# Designing a minibinder against a PglD N-terminal domain-containing protein

The target, from Flavobacteriales: MILYGARGQAKVIYDLILSNNHLLEYLVDDHPPEDFPHHLPVYQPTRELLQNQDVIIAIGDNKIRERIYRQISGLCRFKTLRHHSAYVSRFTELGEGTVIMPMVCINAEVKIGKHCIINTASVIEHECVIEDFVHISPKASLAGNILVKKGAHVGLGANIIQGVTIGEHAVIGAGAVVLGDVPDHAVVVGNPAKIIRINDAEQR

The starting binder: SEVEEVLKKAKKLLKGGSRAARIQYRFLKRRLKRVENGESSDSDSDGEMTEEERRKAMKRLLRHARHLLRQLKRAQRQ

Computed backbone of the complex, before any changes:
């Protein structure tokens, strides 16, 4: 198994791999750091190093993770990882490349897309739909029937009530209490969450 | 060189190793040849390596070769 990315997110994913008694063989990164835990090798990416490998894109930024996916899709296989302490209902679907961190709870009839990060101790209640390249940050709590659209980032410890839609590439600030739909590209903060900015849709 | 010695040991264990281990071995072997010839590791470089760059590149190669050897030894014990 190979990681694409050798930054902070990769260190967390490496620890997950170790906890599951799996082997990380080497990493690739566009700008390799001089060292990585246990002196694992980090190379610049090449077709040879990626071809027909099992890969996780270990990059926290959703747009960067999607860009790398587009660059290396077709060269490798993408793995789905789940920490053994996570509860994932047998009535869920998990897309390829998605990582489920420790202490996560994912309840019945949740659908999670490709290349998501479902981070430490977050809760995703029944019938949520999480689209591709979403990041659910640690301790975020999503009530039932929430739709989180592609590329959205739900911030650390955020709380979202039942039935809400979170727009594409929206950012939910840390600790926010979201009581209604959030538009595409919007940044919301606070309790109750309010829009503080709407980003340009062309930012990639 | 010390990198060559480590890679020779790793080569003896490749049969019991993963596909990723064999790919890594070939990559490191080619990289060693380039560094020994004074060639930059950066494909965009127009010039030869300085002595300091060469020393740093050899040090990285040694770490990576040692890591590959350790992984291959672990695979033998399973």

Every structure and outcome here reflects how a computer model sees the interface, not a measurement at the bench.

1. What happens with R19I and R30A together? Both binder arginines sit in helix 2: R19 touches the target's N52 and hydrogen-bonds to its backbone, while R30 forms a salt bridge with the target's E48. Prediction: the candidate ranks worse, and the starting design remains the baseline. The model cannot place the binder reliably. Neither replacement can make those polar contacts, though either swap could be responsible.

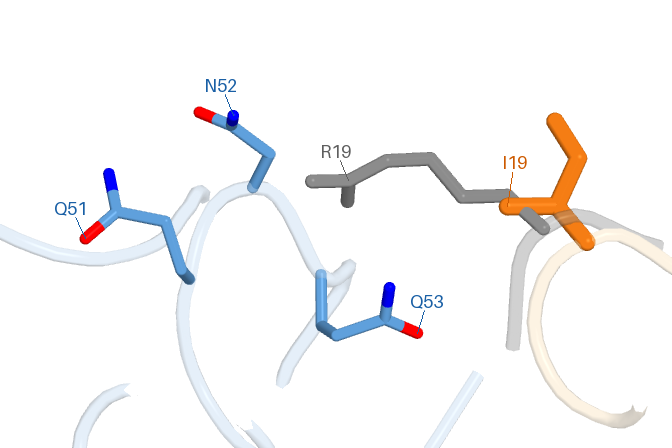
The binder's R19I near target Q51, N52 and Q53, with the old side chain gray, the new one orange and target residues blue, as in all close-ups. Only one of the repeated predictions is pictured each time, with dashes for its possible hydrogen bonds; the description keeps to bonds found in a majority of the models.

2. How does R19P fare alongside H64Y? Binder R19 again gives up its hold on the target's N52, and H64, in helix 3, rests against the target's P41 and Y43. Prediction: the modelled interaction gets stronger, making this the new baseline. P19 has no lasting contact, so the N52 bond is dispensable here. Y64 keeps the histidine's partners and adds a hydrogen bond to the target's V42 backbone. Tyrosine's longer reach may explain the gain, but proline could contribute too.

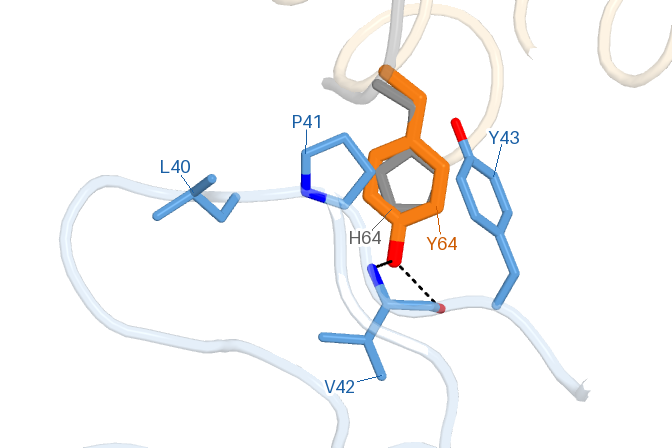
The binder's H64Y with target L40, P41, V42 and Y43.

3. What do A21T and Q24Y do in helix 2? Binder A21 only grazes the target's E25, whereas Q24 lies against the target's Y26 and Y43 and hydrogen-bonds to the latter. Prediction: computed binding goes down sharply, and both swaps are dropped. No dependable binding arrangement emerges. A bulky ring may not fit where glutamine did, and threonine is less comfortable in a helix than alanine.

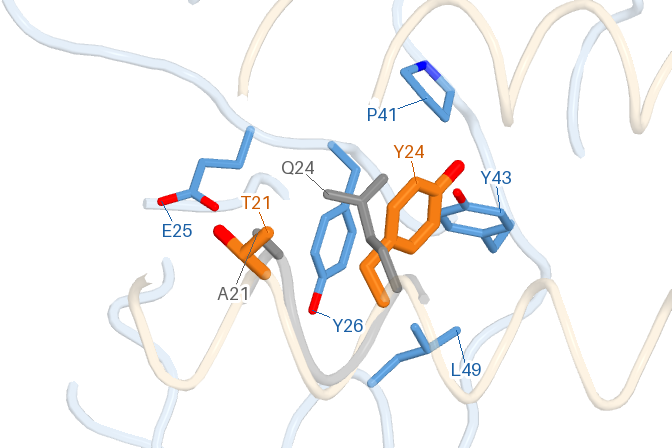
The binder's Q24Y and A21T, overlaid on the earlier design's pose, with target E25, Y26, P41, Y43 and L49.

4. What does reversing a charge with R30E do? The binder's R30 pairs with the target's acidic E48. Prediction: this candidate ranks worse, so the baseline stands. E30 finds no stable partner. Binder I23 also loses the target's L49, although binder H67 picks up the target's H39. The likely cost is trading a salt bridge for neighboring negative charges.

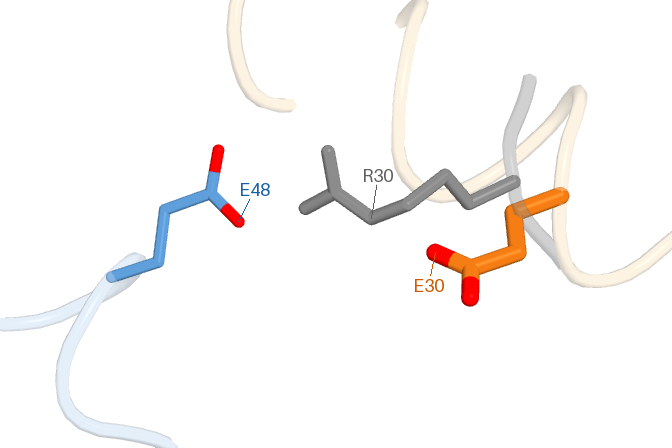
The binder's R30E with target E48.

5. How does the interface respond to A20V? The binder's A20, in helix 2, nestles against the target's E25. Prediction: the modelled interaction gets much weaker, and alanine stays. The binder's position becomes uncertain. Alanine's small size probably lets the helix approach closely, an approach that a larger side chain could disturb.

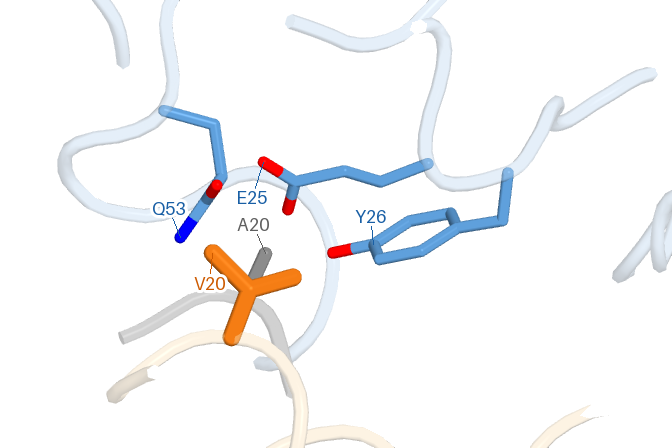
The binder's A20V with target E25, Y26 and Q53.

6. And what about R30K? This swap keeps the positive charge of the binder arginine that bridges to the target's E48. Prediction: computed binding goes down, leaving the baseline unchanged. K30 makes no persistent contact, and binder Q24 loses its hydrogen bond to the target's Y43. Charge alone seems insufficient. Arginine's longer reach and broad, hydrogen-bonding tip probably suit E48 better than any of the replacements.

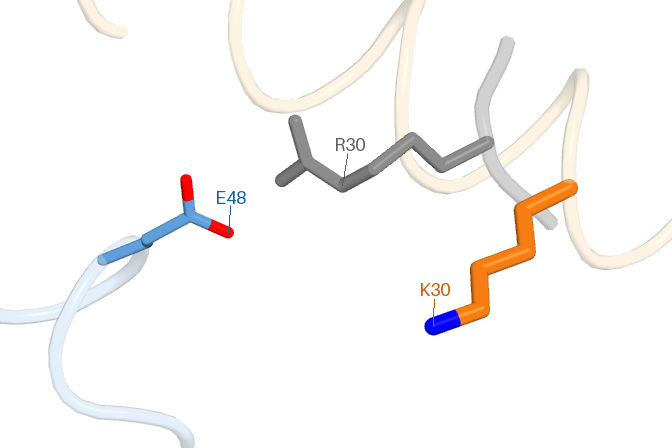
The binder's R30K with target E48.

7. What comes of pairing F27V with Q76A? Binder F27, in helix 2, contacts the target's Y43 and L49, while Q76, in helix 3, has no regular partner. Prediction: the candidate ranks better and becomes the baseline. V27 reaches the same target residues, and A76 stays clear of the interface. A compact hydrophobic group may fit this patch more easily, or alanine may steady its helix; the contacts do not settle it.

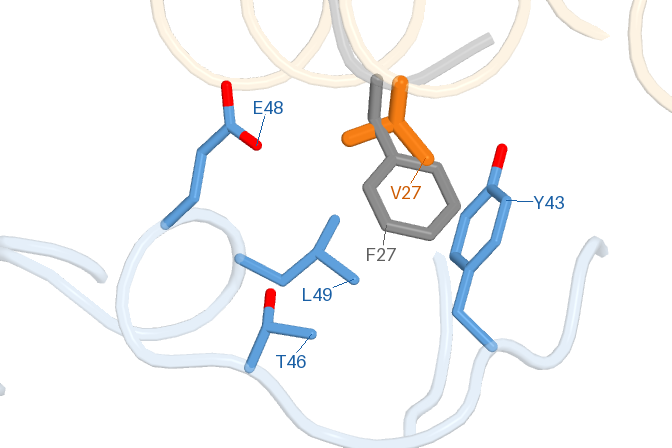
The binder's F27V with target Y43, T46, E48 and L49.

8. Where do Q24M and R60K lead? Binder Q24 touches the target's Y26 and bonds to its Y43, and R60, in helix 3, just brushes the target's P33 and E34. Prediction: the result ranks far worse, and neither swap is kept. M24 retains only Y26, and K60 has no consistent contact. Binder V27 also loses the target's L49, and binder L28 loses Y43. Methionine lacks glutamine's hydrogen-bonding amide, which may help align this whole helix, though R60K cannot be ruled out.

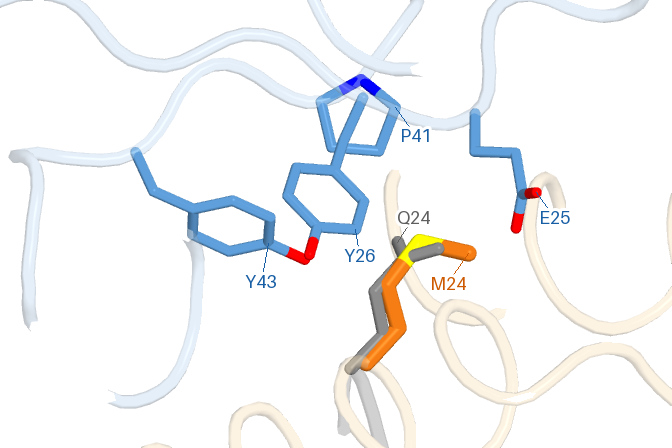
The binder's Q24M with target E25, Y26, P41 and Y43.

9. What does S18T change? The binder's S18, in a loop just before helix 2, hydrogen-bonds to the target's E25. Prediction: computed binding stays about level, and the baseline keeps serine. T18 makes the same bond, although binder L28 slips off the target's Y43. The hydroxyl shared by serine and threonine is probably what counts here.

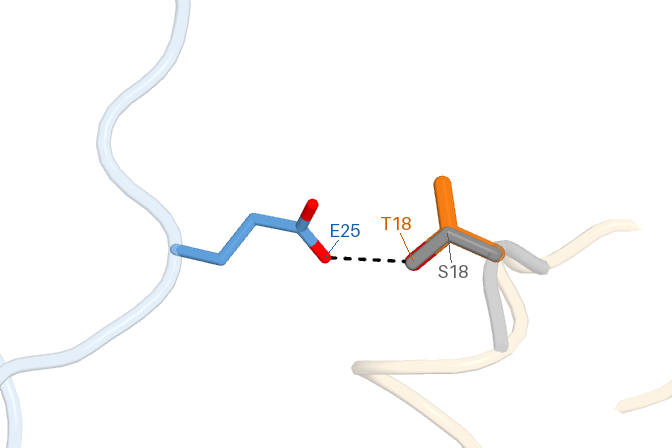
The binder's S18T with target E25.

10. How do I23K and R63Q play out? Binder I23, in helix 2, leans on the target's E48 and L49. R63, in helix 3, touches the target's H39 and bonds to its E34 backbone. Prediction: the modelled interaction gets weaker, so both swaps are discarded. K23 trades its packing for hydrogen bonds to the target backbone at E48 and Q51. Q63 only skims H39, while binder R60 gains a bond to the target's P33 backbone. New polar bonds exposed to water may not repay the lost packing, at either position.

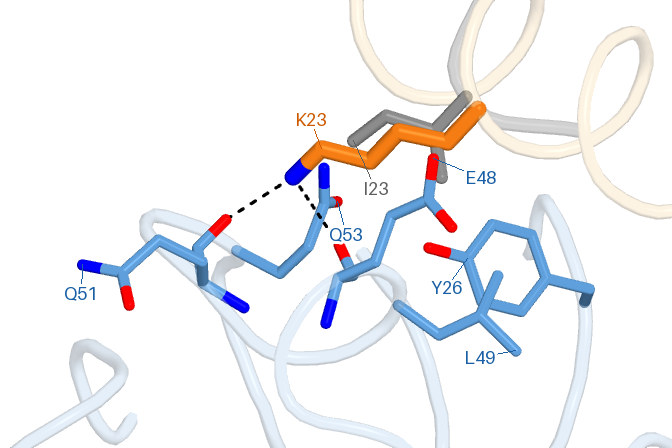
The binder's I23K with target Y26, E48, L49, Q51 and Q53.

11. What follows from Y64T plus Q71E in helix 3? Binder Y64 covers the target's P41 and Y43 and bonds to its V42 backbone. Q71 lightly touches the target's L23, L24 and E25. Prediction: computed binding goes down steeply, and the baseline holds. The model no longer settles on a placement. Threonine is probably too short to replace the ring, and glutamate puts a negative charge near E25; either could do the damage.

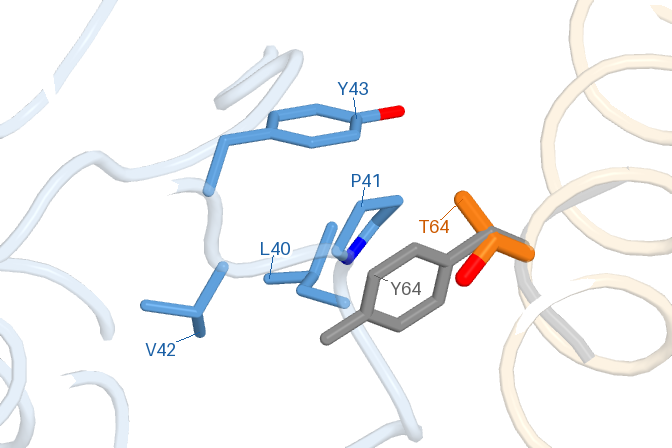
The binder's Y64T, overlaid on the earlier design's pose, with target L40, P41, V42 and Y43.

12. What is the effect of I23V with H67Y? Binder I23 meets the target's E48 and L49, and H67, in helix 3, sits against the target's L40 and P41. Prediction: the modelled interaction gets stronger, and both swaps enter the baseline. V23 and Y67 keep those contacts. Y67 adds a hydrogen bond to the target's L24 backbone, and binder Q24 gains one to the target's E25 backbone. Tyrosine plausibly helps by combining a packing surface with a far-reaching hydroxyl, though valine's share is unknown.

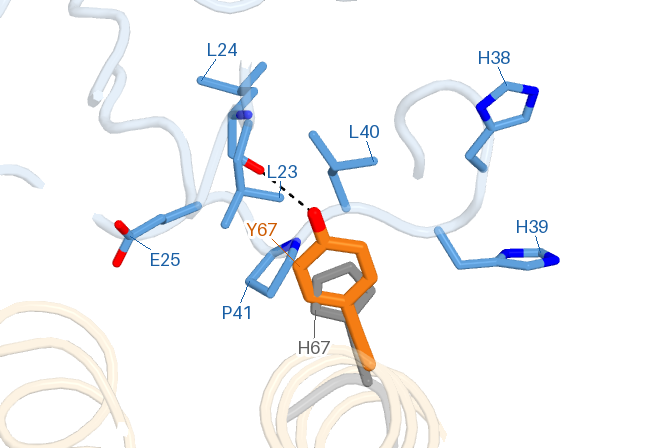
The binder's H67Y with target L23, L24, E25, H38, H39, L40 and P41.

13. What happens with L28K alone? The binder's L28, in helix 2, lies against the ring of the target's Y43. Prediction: this candidate ranks much worse, and leucine is retained. The binder has no trustworthy docked position. Since S18T loses this contact at little apparent cost, the trouble may lie in bringing a charge into a hydrophobic patch.

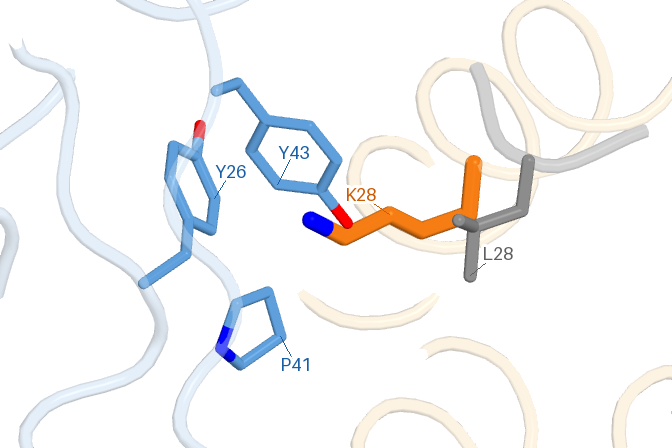
The binder's L28K, overlaid on the earlier design's pose, with target Y26, P41 and Y43.

14. How does A20L combine with Y67H? Binder A20 touches the target's E25, while Y67 contacts the target's L40 and P41 and bonds to its L24 backbone. Prediction: the modelled interaction gets far weaker, so the baseline carries on without them. L20 spreads across the target's E25, Y26 and Q53. H67 keeps the packing but loses the hydrogen bond. Binder Q24 loses its bond to the E25 backbone, while binder R60 gains one to the target's P33 backbone. Histidine at 67 appeared in earlier baselines, so crowding at 20, as suspected with valine, likely adds to the loss.

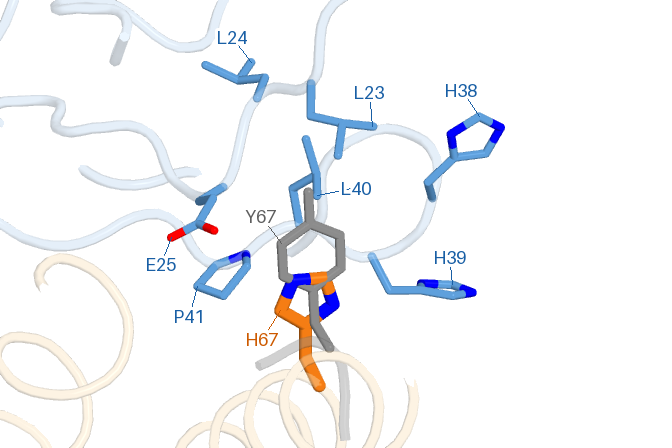
The binder's Y67H with target L23, L24, E25, H38, H39, L40 and P41.

15. What does Q71I do? In the current baseline, binder Q71 rests on the target's L23. Prediction: computed binding goes up, and the swap is kept. I71 lies against the target's E25 instead, and the gain comes despite binder R63 losing its bond to the target's E34 backbone. Isoleucine may suit the nonpolar stem of E25, offering contact without a competing charge.

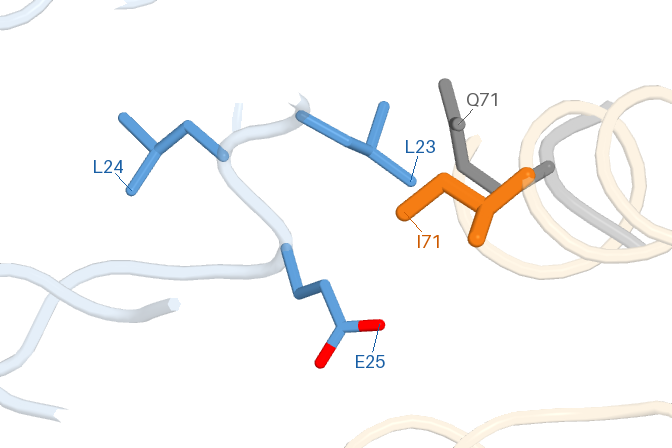
The binder's Q71I with target L23, L24 and E25.

That candidate is the best overall. It carries R19P, I23V, F27V, H64Y, H67Y, Q71I and Q76A, ranks far better than the start, and has a confidently predicted interface.

The final binder: SEVEEVLKKAKKLLKGGSPAARVQYRVLKRRLKRVENGESSDSDSDGEMTEEERRKAMKRLLRYARYLLRILKRAARQ

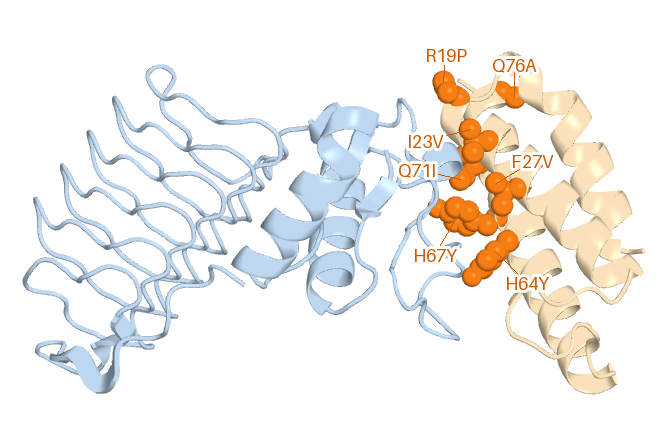
The whole final complex, with the target pale blue, the binder pale orange and side chains that differ from the start as orange spheres.

So what does this target want? The predictions favor a binder whose helices 2 and 3 gather around the target's Y43 and P41. On helix 2, they favor hydrophobic V23, V27 and L28 along the target's E48, L49 and Y43, with glutamine at binder position 24 bonding to Y43. Binder R26 and R30 form salt bridges with E48. Near the target's E25, the binder does best with a hydroxyl at 18, a small alanine at 20 and isoleucine at 71. On helix 3, binder tyrosines at 64 and 67 cover P41 while bonding to exposed target backbone.

The clearest things to avoid in the binder are valine at 20, lysine at 28, and lysine or glutamate in place of R30. Paired swaps also caution, less conclusively, against leucine at 20, lysine at 23, replacing Q24, shrinking either tyrosine, and an acid at 71.